# A minibinder for a putative gamma-glutamylcyclotransferase

This site on the putative gamma-glutamylcyclotransferase of Sinimarinibacterium flocculans poses a problem of mixed chemistry. Arginines, acidic residues and aromatic rings lie close together, so a binder has to cover nonpolar surface while accommodating charges of both signs. All structures here are computed, and the effect of each mutation is inferred from those models rather than measured.

Target sequence: MSGVTLFVYGSLLAPSVLHSLLDRAPAPLPAQLPGYRCSALRGQRFPGIVPSAGAQTPGALIEVSRRELQWLDAWEDDFFERRRMRVLADRAGERPVQAYVLAPCYRHLLAARGWCVDDFARRHAPACAEAVRRWRRDRDPGLRHTTAQSPPPPR

Starting binder, 65 residues: MLSPRERLLQAAKDSGDPFIVAVVKSYLEDNFDDKEVVDAYIESVLAKAEKEGPNIILKLLRGGQ

Each round mutates the incumbent, the best design so far, and is judged against it.

## Helix 4 and the target's acidic loop

In round 1, the predicted effect of L60K on binding is neutral. Leu60, in binder helix 4, only grazes target Gln44, whereas lysine forms salt bridges with target Asp77 and Asp78. The charges match, but exposed ion pairs may gain little over their interactions with water. The incumbent stays.

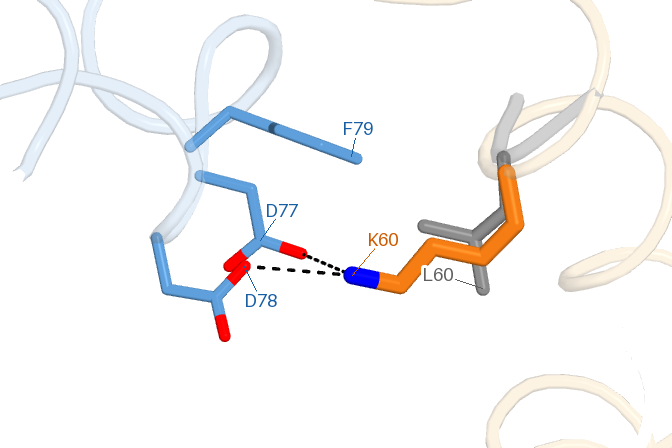
L60K beside target Asp77, Asp78 and Phe79, with the old side chain gray, the new one orange and target residues blue. These views use one predicted model apiece and draw its polar contacts as dashes; the discussion ignores those that don't recur across predictions.

Scoring K59H in round 2 suggests unchanged binding. Binder Lys59 pairs with target Asp77, lies against Trp75 and Trp135, and hydrogen-bonds to the backbone of Ala74 and Trp75. Histidine gives up the salt bridge and the Ala74 bond but keeps the rest, so a full positive charge appears dispensable. Lysine is retained.

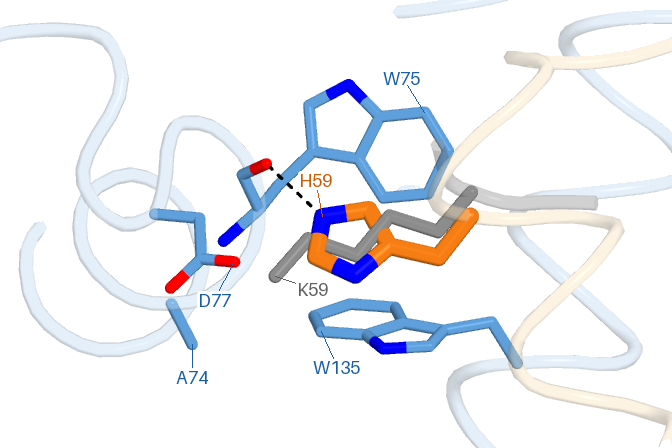
K59H with target Ala74, Trp75, Asp77 and Trp135.

In round 3, L60R is expected to leave binding as is. Arginine reaches the same target aspartates as lysine did, and also touches Phe79 and hydrogen-bonds to Tyr106. Even these additions bring no evident benefit, and the binder keeps Leu60.

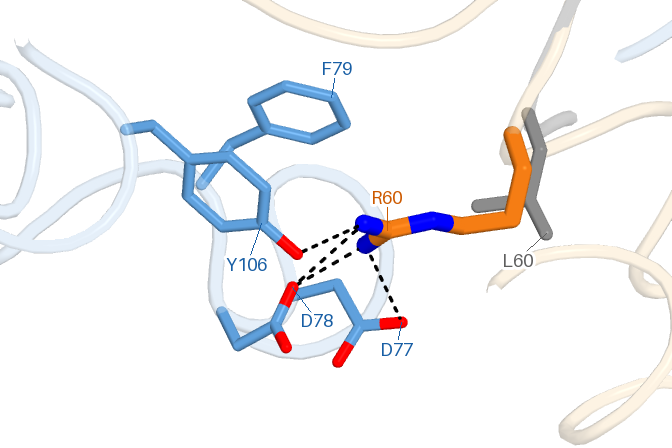
L60R with target Asp77, Asp78, Phe79 and Tyr106.

## Along the target's Arg42 loop

Round 4 combines N31P and D34K, and one would expect this variant to bind more weakly than the incumbent. Binder Asn31, in helix 2, rests on target Gly43, and Asp34, in the following loop, rests on target Arg42. Neither replacement holds a steady contact. Proline may distort the helix and lysine may be repelled by the arginine, but their effects cannot be separated. Both are dropped.

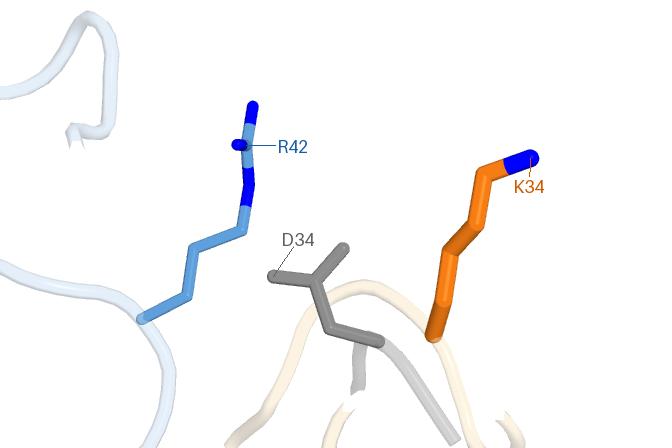
D34K with target Arg42.

The computed effect of Y41W in round 5 is neutral. Tyr41, in binder helix 3, lies against target Gln44 and Phe79, and tryptophan meets the same residues. Either ring seems to cover this patch adequately, and tyrosine stays.

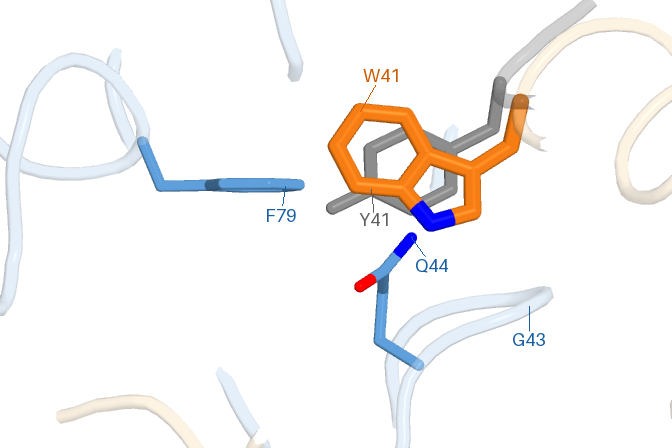
Y41W with target Gly43, Gln44 and Phe79.

For N31H with V37L, in round 6, scoring suggests no change in binding. Histidine takes over the asparagine's contact with target Gly43. In binder helix 3, leucine keeps the valine's contact with target Arg42 and extends to Leu109. The extra bulk is tolerated, but the pair is not carried forward.

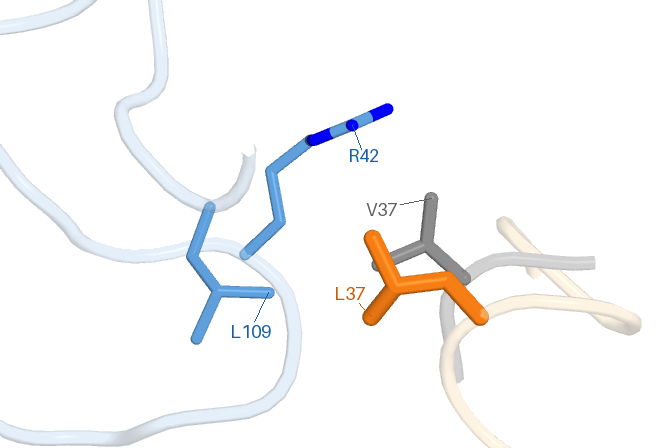
V37L with target Arg42 and Leu109.

## Helix 2 and the binder's tail

In round 7, F19I with D34W is expected to weaken binding greatly. Phe19, in binder helix 2, spreads across target Ala127, Glu130 and Arg134, while Asp34 adjoins target Arg42. The variant cannot be placed reliably on the target, so its contacts are unknown. Losing the flat ring or replacing a small acid with a bulky indole could each be responsible. The incumbent stands.

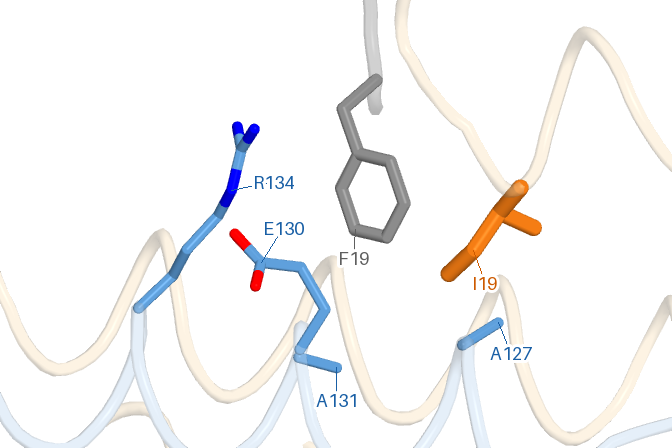
F19I, laid onto the earlier design's pose, with target Ala127, Glu130, Ala131 and Arg134.

With G63D and G64M, in round 8, one would expect far weaker binding than the incumbent's. In the binder's tail, Gly63 brushes target Phe46 and Trp75, and the Gly64 backbone hydrogen-bonds to target Ser11. Again no trustworthy arrangement emerges. The tail may need the small size or backbone freedom of glycine at one or both positions, and both glycines are kept.

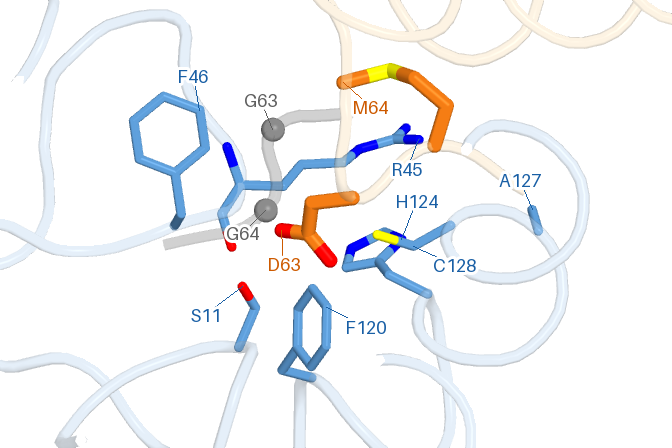
G63D and G64M, laid onto the earlier design's pose, near target Ser11, Arg45, Phe46 and His124.

The predicted effect of Y27D in round 9 is negative. Tyr27, in binder helix 2, covers target Gly43 and hydrogen-bonds to its backbone. Aspartate trades this for a salt bridge with target Arg45, which binder Asp30 already engages in the incumbent. A close fit against exposed backbone is apparently worth more than another ion pair, so tyrosine remains.

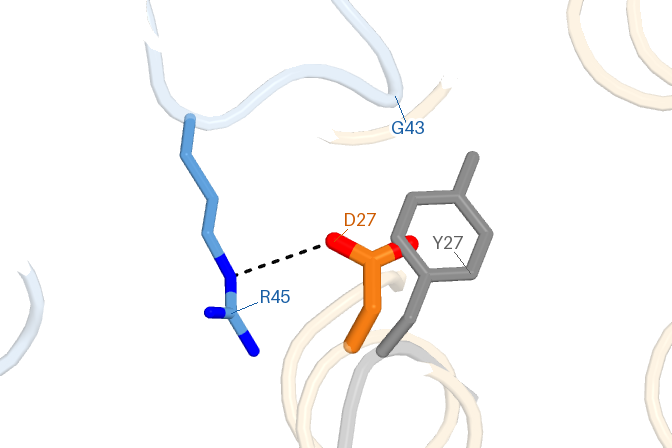
Y27D with target Gly43 and Arg45.

## The end of the binder and the target's helical face

Scoring L58A in round 10 points to unchanged binding. Leu58, in binder helix 4, sits against target Ala131 and Arg134, while alanine only just reaches Ala131. The lost packing seems to contribute little, though trimming it offers no advantage, and leucine stays.

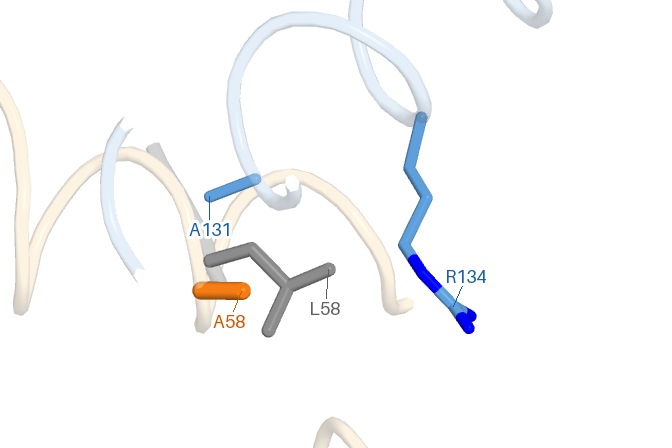
L58A with target Ala131 and Arg134.

In round 11, R62Y is expected to improve binding by a large margin. Arg62, in binder helix 4, touches target Cys128 and Ala131 but puts its positive charge close to target Arg45. Tyrosine hydrogen-bonds to Arg45 and nestles against it and target Trp75, His124, Ala127 and Cys128. Relief of repulsion and a better filled pocket probably both contribute. This variant becomes the incumbent.

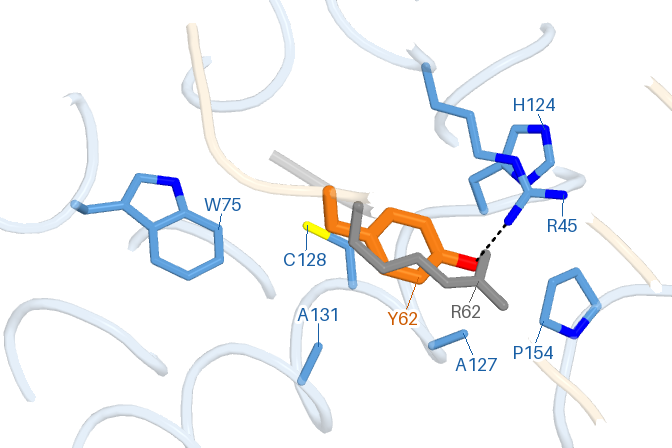
R62Y with target Arg45, Trp75, His124, Ala127, Cys128 and Ala131.

Round 12 pairs V38Q with Q65K, and one would expect weaker binding than the new incumbent's. Val38, in binder helix 3, skims target Gly43, and glutamine there finds no lasting partner. The binder's terminal Gln65 lies along the target stretch from Val8 to Leu12, hydrogen-bonding with Tyr9, Ser11 and Glu76. Lysine keeps the Glu76 bond and settles against target Tyr9, Phe46, Pro47 and Phe80, but the other bonds disappear, as does the one from binder Gly64 to Ser11. The disturbed tail is the likelier cause, though it is not tested alone. Neither mutation is kept.

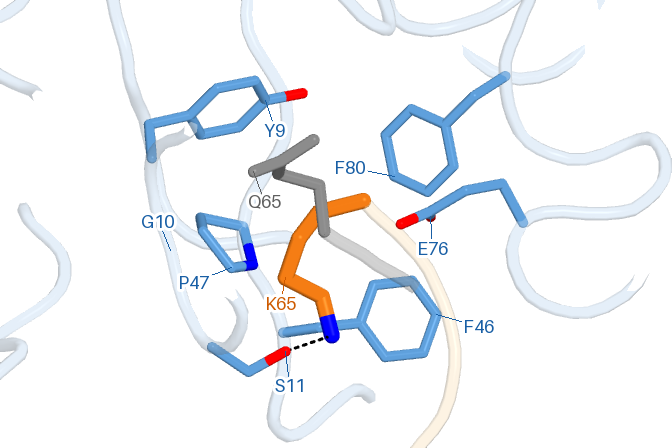
Q65K with target Tyr9, Gly10, Ser11, Phe46, Pro47, Glu76 and Phe80.

## The charged rim

In round 13, the modelled effect of K48R with N55L on binding is positive. Lys48, in binder helix 3, now hardly reaches target Asp77, whereas arginine forms a salt bridge with it. In helix 4, leucine gives up the hydrogen bond from binder Asn55 to target Asp138 and leans on target Arg134, whose long side chain offers nonpolar surface. Either change could explain the gain, and both enter the incumbent.

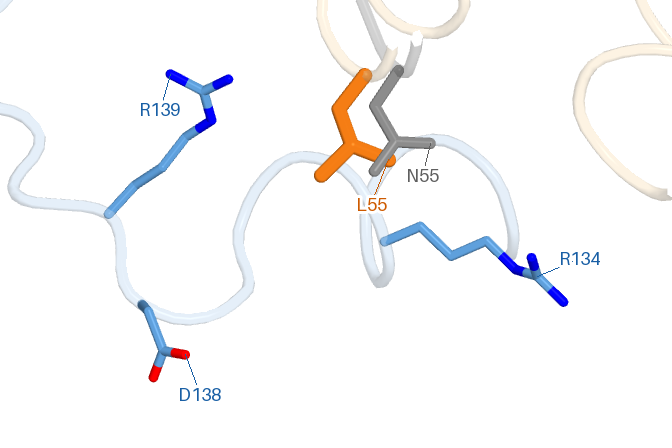
N55L with target Arg134, Asp138 and Arg139.

Scoring E52K with K59E in round 14 suggests much poorer binding. Position 52, in binder helix 3, has no steady target contact before or after. Glutamate at 59 still touches the target tryptophans, and gains a hydrogen bond to Trp135 and a salt bridge with Arg139. However, it loses the bond to the Trp75 backbone and brings a like charge next to target Asp77. Since histidine was tolerated here, repulsion is a more plausible cause than the missing lysine salt bridge, although E52K may contribute. Both are discarded.

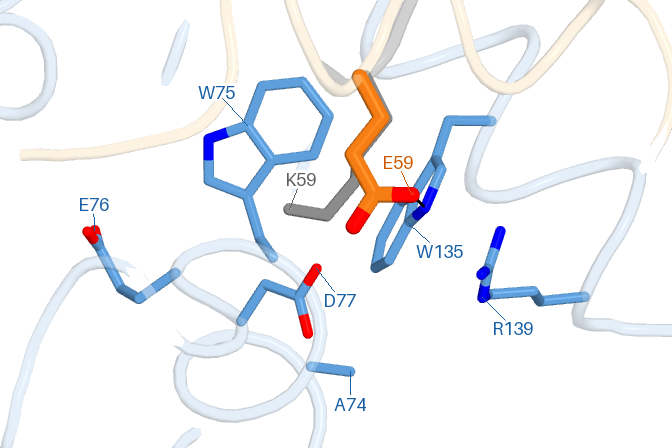
K59E with target Ala74, Trp75, Glu76, Asp77, Trp135 and Arg139.

In round 15, D34E is expected to leave binding where it is. Binder Asp34 forms a salt bridge with target Arg42 in the incumbent, and the longer glutamate preserves it. Either acid seems to serve, and aspartate stays.

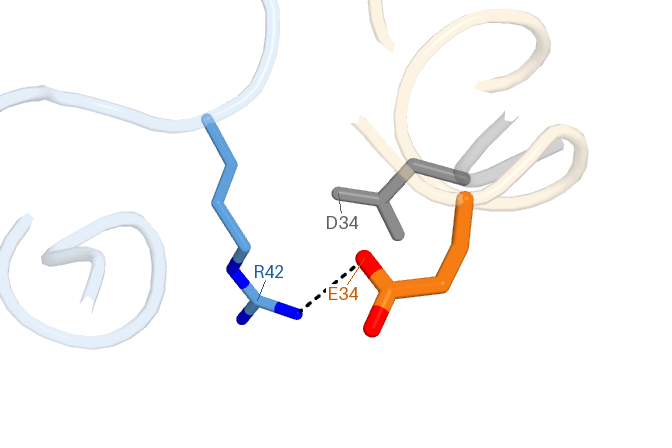
D34E with target Arg42.

Round 16 joins D34E to A47E, and one would expect this variant to bind about as tightly as the incumbent. Glu34 again pairs with target Arg42, while position 47, in binder helix 3, makes no steady target contact as alanine or glutamate. The incumbent is unchanged.

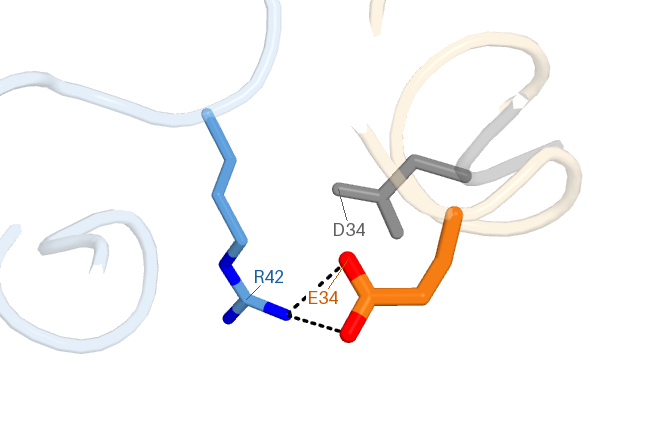
D34E with target Arg42, in the variant that also carries A47E.

## The whole interface

The best design overall carries K48R, N55L and R62Y. It has a confidently modelled interface and is predicted to bind far better than the starting binder.

Final binder: MLSPRERLLQAAKDSGDPFIVAVVKSYLEDNFDDKEVVDAYIESVLARAEKEGPLIILKLLYGGQ

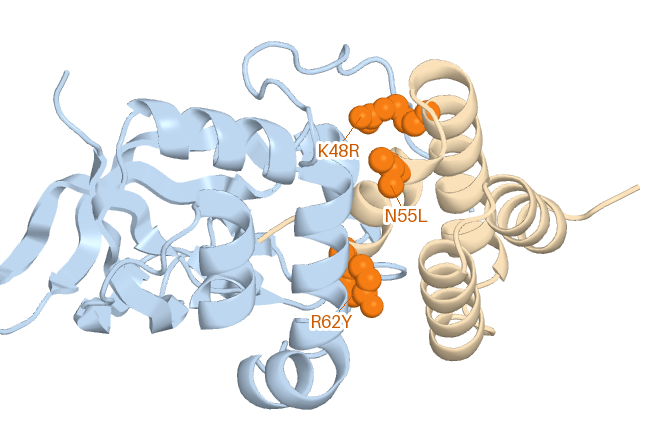
The final complex, with the target pale blue, the binder pale orange and side chains that differ from the start as orange spheres.

The predictions most clearly favor tyrosine at binder position 62, an uncharged ring that fits among target Arg45, Trp75 and Cys128, and tyrosine at 27, against target Gly43. Evidence from paired mutations supports Arg48 facing target Asp77 together with Leu55 on target Arg134. More tentatively, it supports keeping binder Phe19 on the target's helical face, an acid at 34 beside target Arg42, and the Gly63–Gly64–Gln65 tail near target Ser11. Position 59 accepts lysine or histidine against the target tryptophans, and positions 41, 58 and 60 allow some latitude.

The models argue against a positive charge at 62, and probably against an acid at 59, a proline at 31 or bulk in place of the tail glycines. A new salt bridge alone is no assurance of better predicted binding, especially when it displaces a well-seated ring.